Engineer: The target is a DUF1659 domain-containing protein from Lachnotalea sp. AF33-28, possibly just one domain of it.

Its sequence is: MKCAGKRRGWGRKMNKNHLIGTKELTYDNAHKMKLEYFLISEDRERTRSLYGIRIRKTVDARQVETETTPALSASRDFVEQMIYKLMVNTVTPITLYEVVDDLIG

The starting design, an 88-residue minibinder, is: MSRAERLRVELLEALREARRTGEVDRARFISILKQLVEVLSHPGVKESGKELLSMFQSGKIATIDDIHKYYKKIVKFANDIAIYGPFD

Predicted starting complex, target first:
């Protein structure tokens, strides 16, 4: 099944990033990893806003990986609570989809 | 991309395929996990890999129901590689 990622005329989505939290890991060899957890709001003219999750991983201020879910829910609180669980478990971009799928069930 | 990172991707692809089809390719999982155990240097992550490998080899993880039961363990292992792998 495919269909994600294309825009369709009227009712175009407006995405906003809201940084929820940051985790930084410093290793014995002075390497650093930063994980930024964002709430992505998808605003629409005629419907309620929808919310998703973005995680951005930066290694030594140069190696960047980013993963973003599609819109998950119209409940901001539901998605924010999910983000806090991701932060507690130090979830990274590569596993974001698998963890979210498990949390939603 | 390092060998560990490529194998991590292959592991997640094998997991996604099993979920999509409902059939578990145990030989594929065993092959990937053997290679991961060999190349991972972080002791805790390596031990987790050995545990998963043993579970696939013994048949404790054999069916899609087993994949669902141990899903969090498999995904956590992949995530730990991402956390500790860049700094081996």
């Amino acid at each position: 099944m495919k269909c994600a990622g294309k825009r369709r005329g009227w009712g175009r989505k407006m995405n906003k990033n809201h940084l929820i939290g940051t985790k930084e890991l410093t290793y014995d060899n002075a390497h650093k990893m930063k994980l930024e957890y964002f709430l992505i709001s998808e605003d629409r003219e005629r419907t309620r806003s929808l919310y998703g999750i973005r995680i951005r991983k930066t290694v030594d201020a140069r190696q960047v990986e980013t993963e973003t879910t599609p819109a998950l829910s119209a409940s901001r609180d539901f998605v924010e609570q999910m983000i806090y669980k991701l932060m507690v478990n130090t979830v990274t971009p590569i596993t974001l989809y698998e963890v979210v799928d498990d949390l939603i069930g | 991309m390092s060998r560990a990172e490529r194998l991590r991707v292959e592991l997640l692809e094998a997991l996604r395929e099993a979920r999509r089809t409902g059939e578990v390719d145990r030989a594929r999982f065993i092959s990937i996990l053997k290679q991961l155990v060999e190349v991972l240097s972080h002791p805790g992550v390596k031990e987790s890999g050995k545990e998963l490998l043993s579970m696939f080899q013994s048949g404790k993880i054999a069916t899609i129901d087993d994949i669902h039961k141990y899903y969090k363990k498999i995904v956590k292992f992949a995530n730990d590689i991402a956390i500790y792998g860049p700094f081996d």

What is the site like?

Analyst: It combines a largely helical stretch of the target, N89 to D102, with neighbouring strands and loops bearing Y27, H31, M33, K57 and V59. All structures and outcomes here come from computed interface scoring, not from experiment.

Engineer: What does F87M do? The binder's loop residue F87 rests against target Y27, H31, M33 and V59.

Analyst: The variant is a poorer predicted binder. Methionine keeps only Y27, although binder A82 gains a backbone hydrogen bond to target K57. A flexible chain probably covers this patch less well than a flat ring.

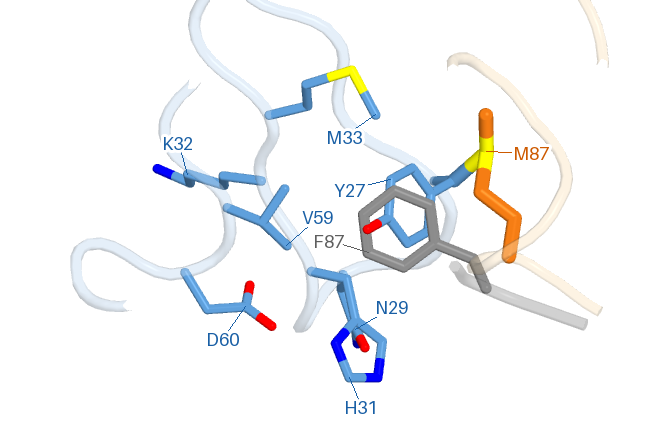
F87M near target Y27, H31, M33 and V59, with the old side chain gray, the new one orange and target residues blue. Each close-up shows one of several predicted models, with close polar atoms joined by dashes; a bond that most other predictions lack is treated as absent in the text.

Engineer: And P86I next door? That proline only grazes target M33.

Analyst: It is predicted to bind better and becomes the working design. Isoleucine lies against target Y27, M33 and V59, likely filling hydrophobic space that proline leaves open. Binder F87 gives up V59, while I83 picks up target T92.

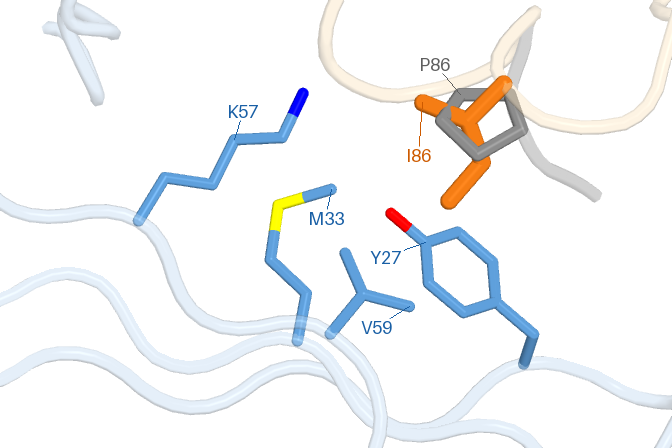
P86I with target Y27, M33, K57 and V59.

Engineer: What about D65E, in binder helix 4? The aspartate has no lasting contact with the target.

Analyst: The score is essentially unchanged, so D65 stays. Glutamate keeps the charge and makes no stable contact either.

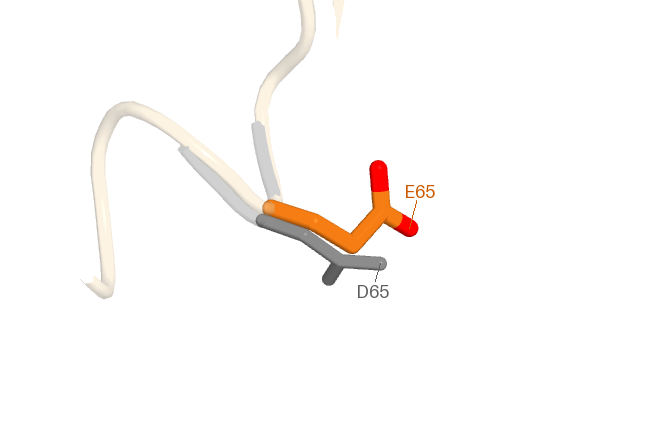
D65E, with no target residue near enough to draw.

Engineer: Binder N79, also in helix 4, hydrogen-bonds to the target's T90 and T92 backbone and to the T92 and T95 side chains, and touches V91. How does N79S fare?

Analyst: It is predicted to bind far worse, with no reliable placement on the target. Serine is probably too short to reproduce the network of an amide, which both donates and accepts hydrogen bonds.

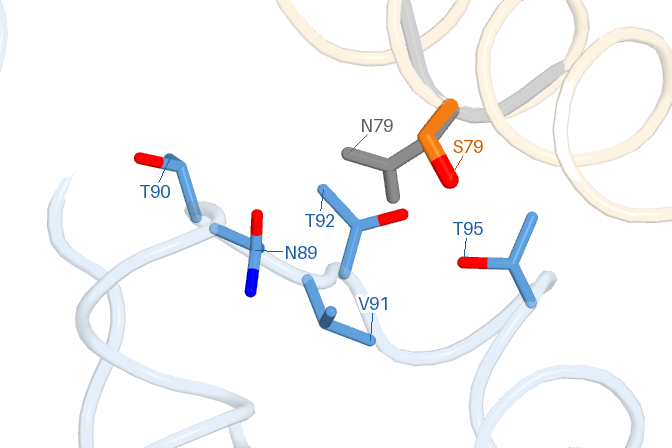
N79S with target T90, V91, T92 and T95.

Engineer: A78R changes the adjacent binder alanine, which just brushes target T95. What happens?

Analyst: This is a much poorer predicted binder, and its binding mode is uncertain. The alanine's light contact may conceal a tight space with no room for arginine.

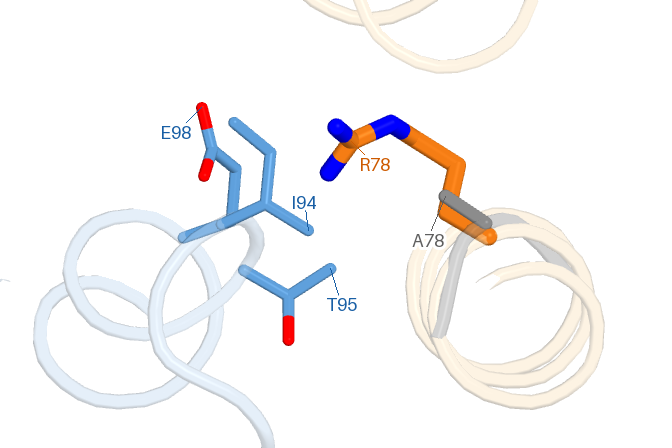
A78R with target I94, T95 and E98.

Engineer: How about V75Q? This helix 4 valine sits against target T95 and E98.

Analyst: By the score it is far inferior, and no convincing complex emerges. Those target residues are polar, but valine presumably fits against their carbon portions, where a longer, polar glutamine would be awkward to bury.

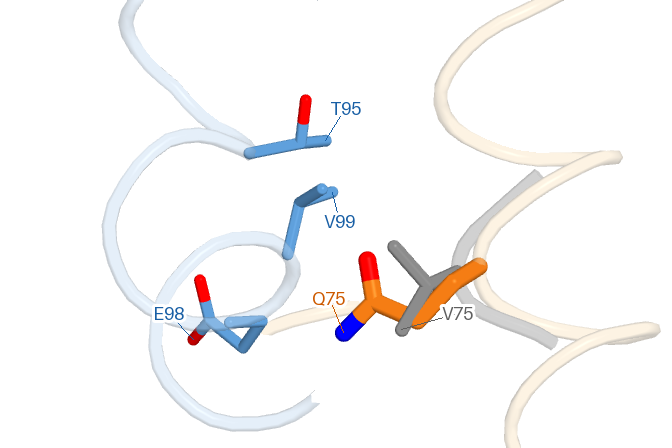
V75Q with target T95, E98 and V99.

Engineer: What does N79Y do to the binder's hydrogen-bonding site at target T90, T92 and T95?

Analyst: Predicted binding is much worse, with no dependable pose. Tyrosine has a hydroxyl, but its bulky ring probably cannot fit where the amide sits.

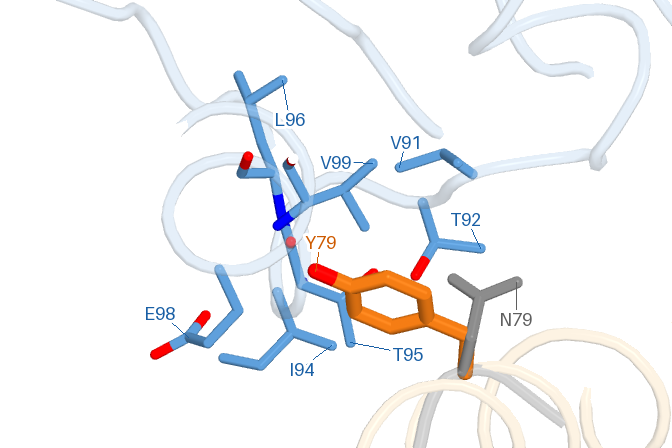
N79Y with target V91, T92 and T95.

Engineer: And F87Y? In the working design, F87 touches target Y27 and H31.

Analyst: That variant is inferior by the score. Tyrosine keeps H31 and hydrogen-bonds to target D60, but loses Y27. The new bond apparently does not repay the lost packing.

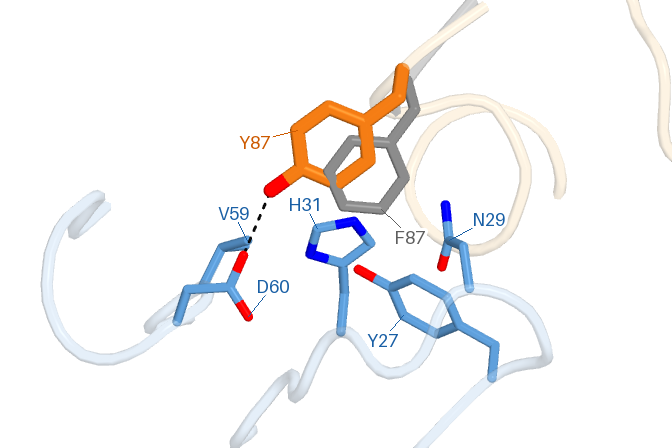
F87Y with target Y27, H31 and D60.

Engineer: Binder I83, in helix 4, meets target T90 and T92, and its backbone hydrogen-bonds to Y27. What comes of I83W?

Analyst: A far poorer predicted binder, whose position on the target is unresolved. Tryptophan may be too large to let the helix settle close in.

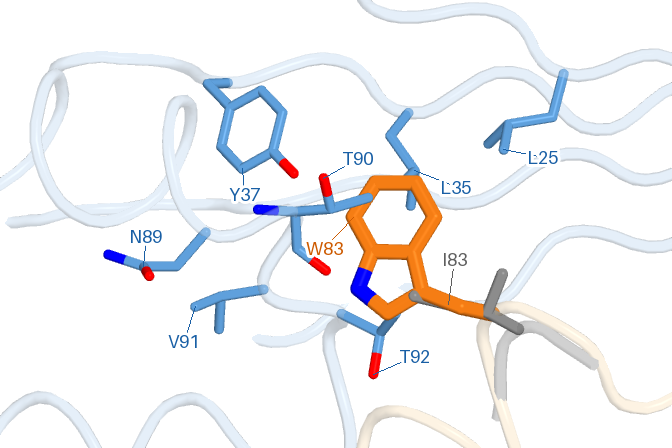
I83W with target L25, T90, V91 and T92.

Engineer: What if F87D replaces the binder's ring at target Y27 and H31?

Analyst: It is predicted to bind much worse, and the complex cannot be modelled with confidence. Aspartate removes the ring and brings charge to a largely nonpolar patch, which may explain why it costs more than methionine or tyrosine.

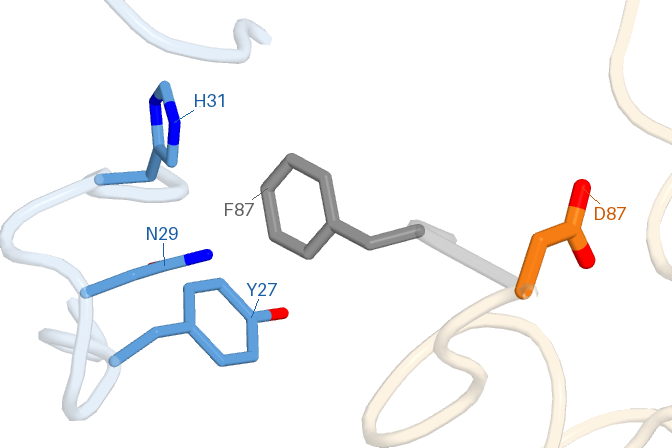
F87D with target Y27, N29 and H31.

Engineer: Over in binder helix 1, R8 leans on target I94 and lies near K57, also positive. How does R8A do?

Analyst: It is far superior by the score and becomes the working design, alongside P86I. Alanine hardly reaches I94, but binder V9 and A82 now contact it. Relieving repulsion from K57 and clearing bulk around I94 are the likely benefits. They seem to outweigh binder R16 losing a hydrogen bond to the I94 backbone, and binder E5 approaching the similarly negative target E65.

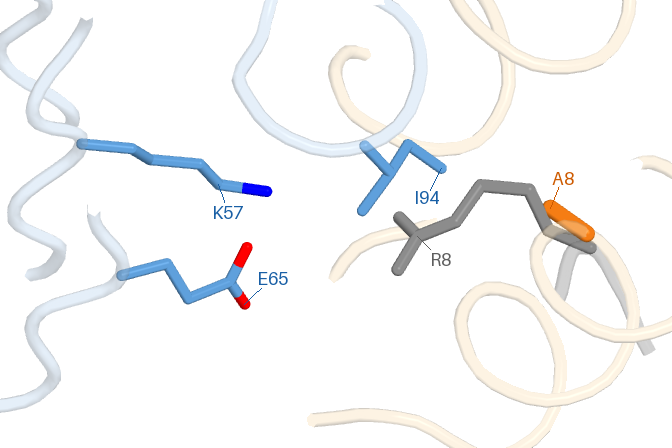
R8A with target K57, E65 and I94.

Engineer: What about N79L, at the binder asparagine bonded to target T90, T92 and T95?

Analyst: This variant is a much poorer predicted binder, without a trustworthy pose. Leucine is close to asparagine in size but its side chain cannot hydrogen-bond, suggesting that shape alone is not enough.

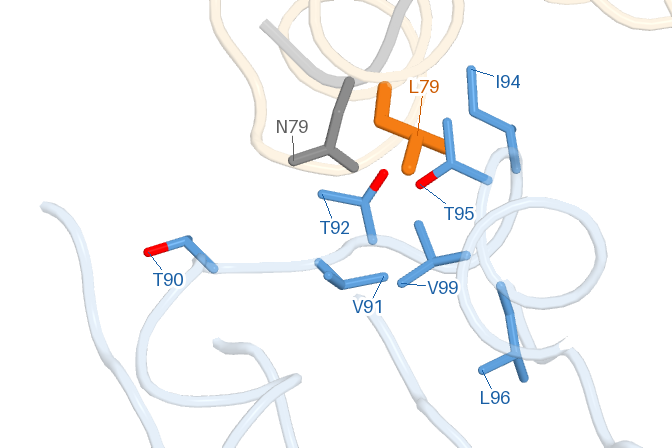
N79L with target T90, V91, T92 and T95.

Engineer: Binder V9 now touches target I94. What does V9I change?

Analyst: It is predicted to bind about equally well, and valine stays. Isoleucine touches the same residue, so the extra carbon seems to add little.

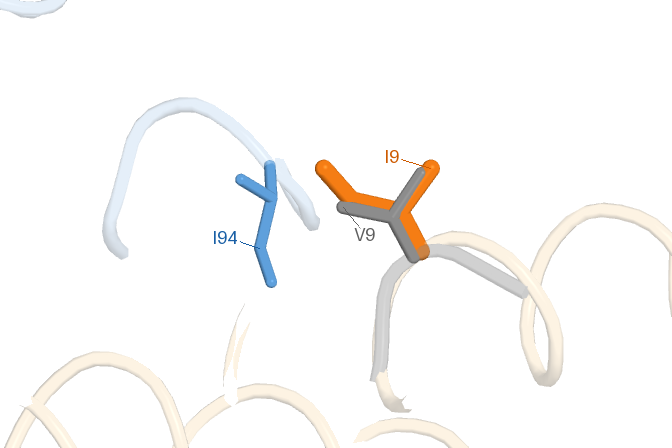
V9I with target I94.

Engineer: How does N79S fare with R8A present? The asparagine still bonds to target T90, T92 and T95.

Analyst: It is predicted to bind worse, though less drastically than before. Serine loses the hydrogen bonds and only skims T95, while binder I83 trades target T90 for L25. R8A may help the complex hold together, but asparagine remains preferred.

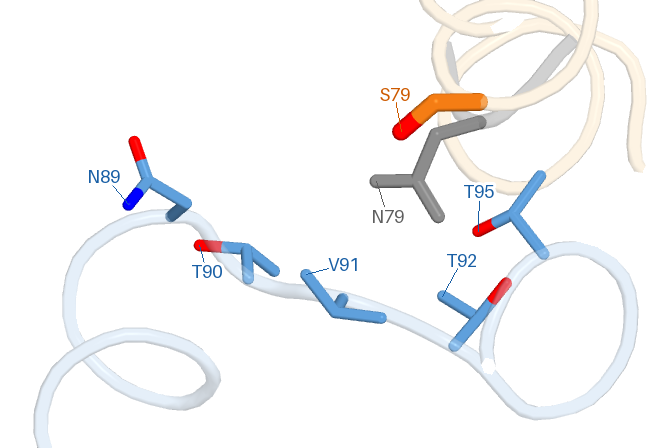
N79S with target T90, V91, T92 and T95.

Engineer: And K73L, in binder helix 4? The lysine makes no persistent contact with the target.

Analyst: The two are level by the score, so lysine is kept. Leucine does not engage the target either. Binder K72 gains a salt bridge to target D102, with no evident benefit.

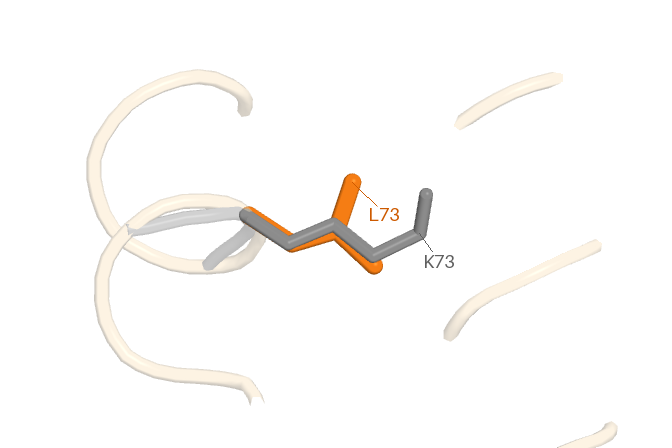
K73L, with no target residue near enough to draw.

Engineer: Binder L12, in helix 1, nestles against target I94, T95 and E98. What is the effect of L12V?

Analyst: It is a comparable predicted binder, and leucine stays. Valine retains only E98, and binder A82 loses I94. Binder M1 reaching I94 and K72 pairing with target D102 may compensate, but the contacts do not settle it.

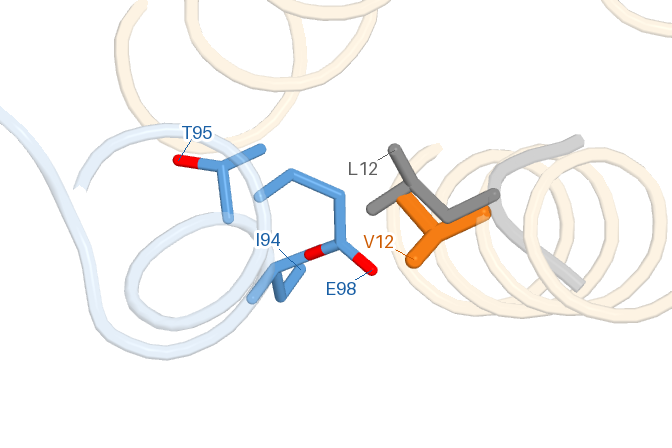
L12V with target I94, T95 and E98.

Engineer: Which design comes out best overall?

Analyst: The one carrying P86I and R8A. It is predicted to bind far better than the start, with a confidently modelled interface.

Its sequence is: MSRAERLAVELLEALREARRTGEVDRARFISILKQLVEVLSHPGVKESGKELLSMFQSGKIATIDDIHKYYKKIVKFANDIAIYGIFD

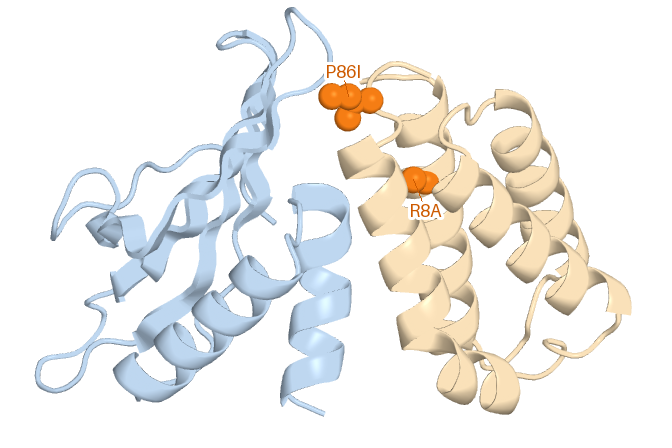
The whole final complex, with the target pale blue, the binder pale orange and the changed side chains as orange spheres.

Engineer: So what does this target want from a binder?

Analyst: The predictions favor a closely fitted helix 4. Asparagine at binder position 79 supplies hydrogen bonds to target T90, T92 and T95 that serine, tyrosine and leucine do not match. Around it they favor alanine at 78, valine at 75 and isoleucine at 83 over the larger or more polar replacements tried.

In the binder's loop, they favor isoleucine at 86 against target Y27, M33 and V59, and phenylalanine at 87 against Y27 and H31. Helix 1 does best with a small, neutral residue at 8, while 9 and 12 tolerate modest changes in hydrophobic size. Binder R16 and R19 form salt bridges with target E98 and D101, and binder E5 with K57, though none is tested by replacement.

The things to avoid, by these predictions, are positive charge near target K57, negative charge at binder position 87, and crowding or loss of the amide at 79.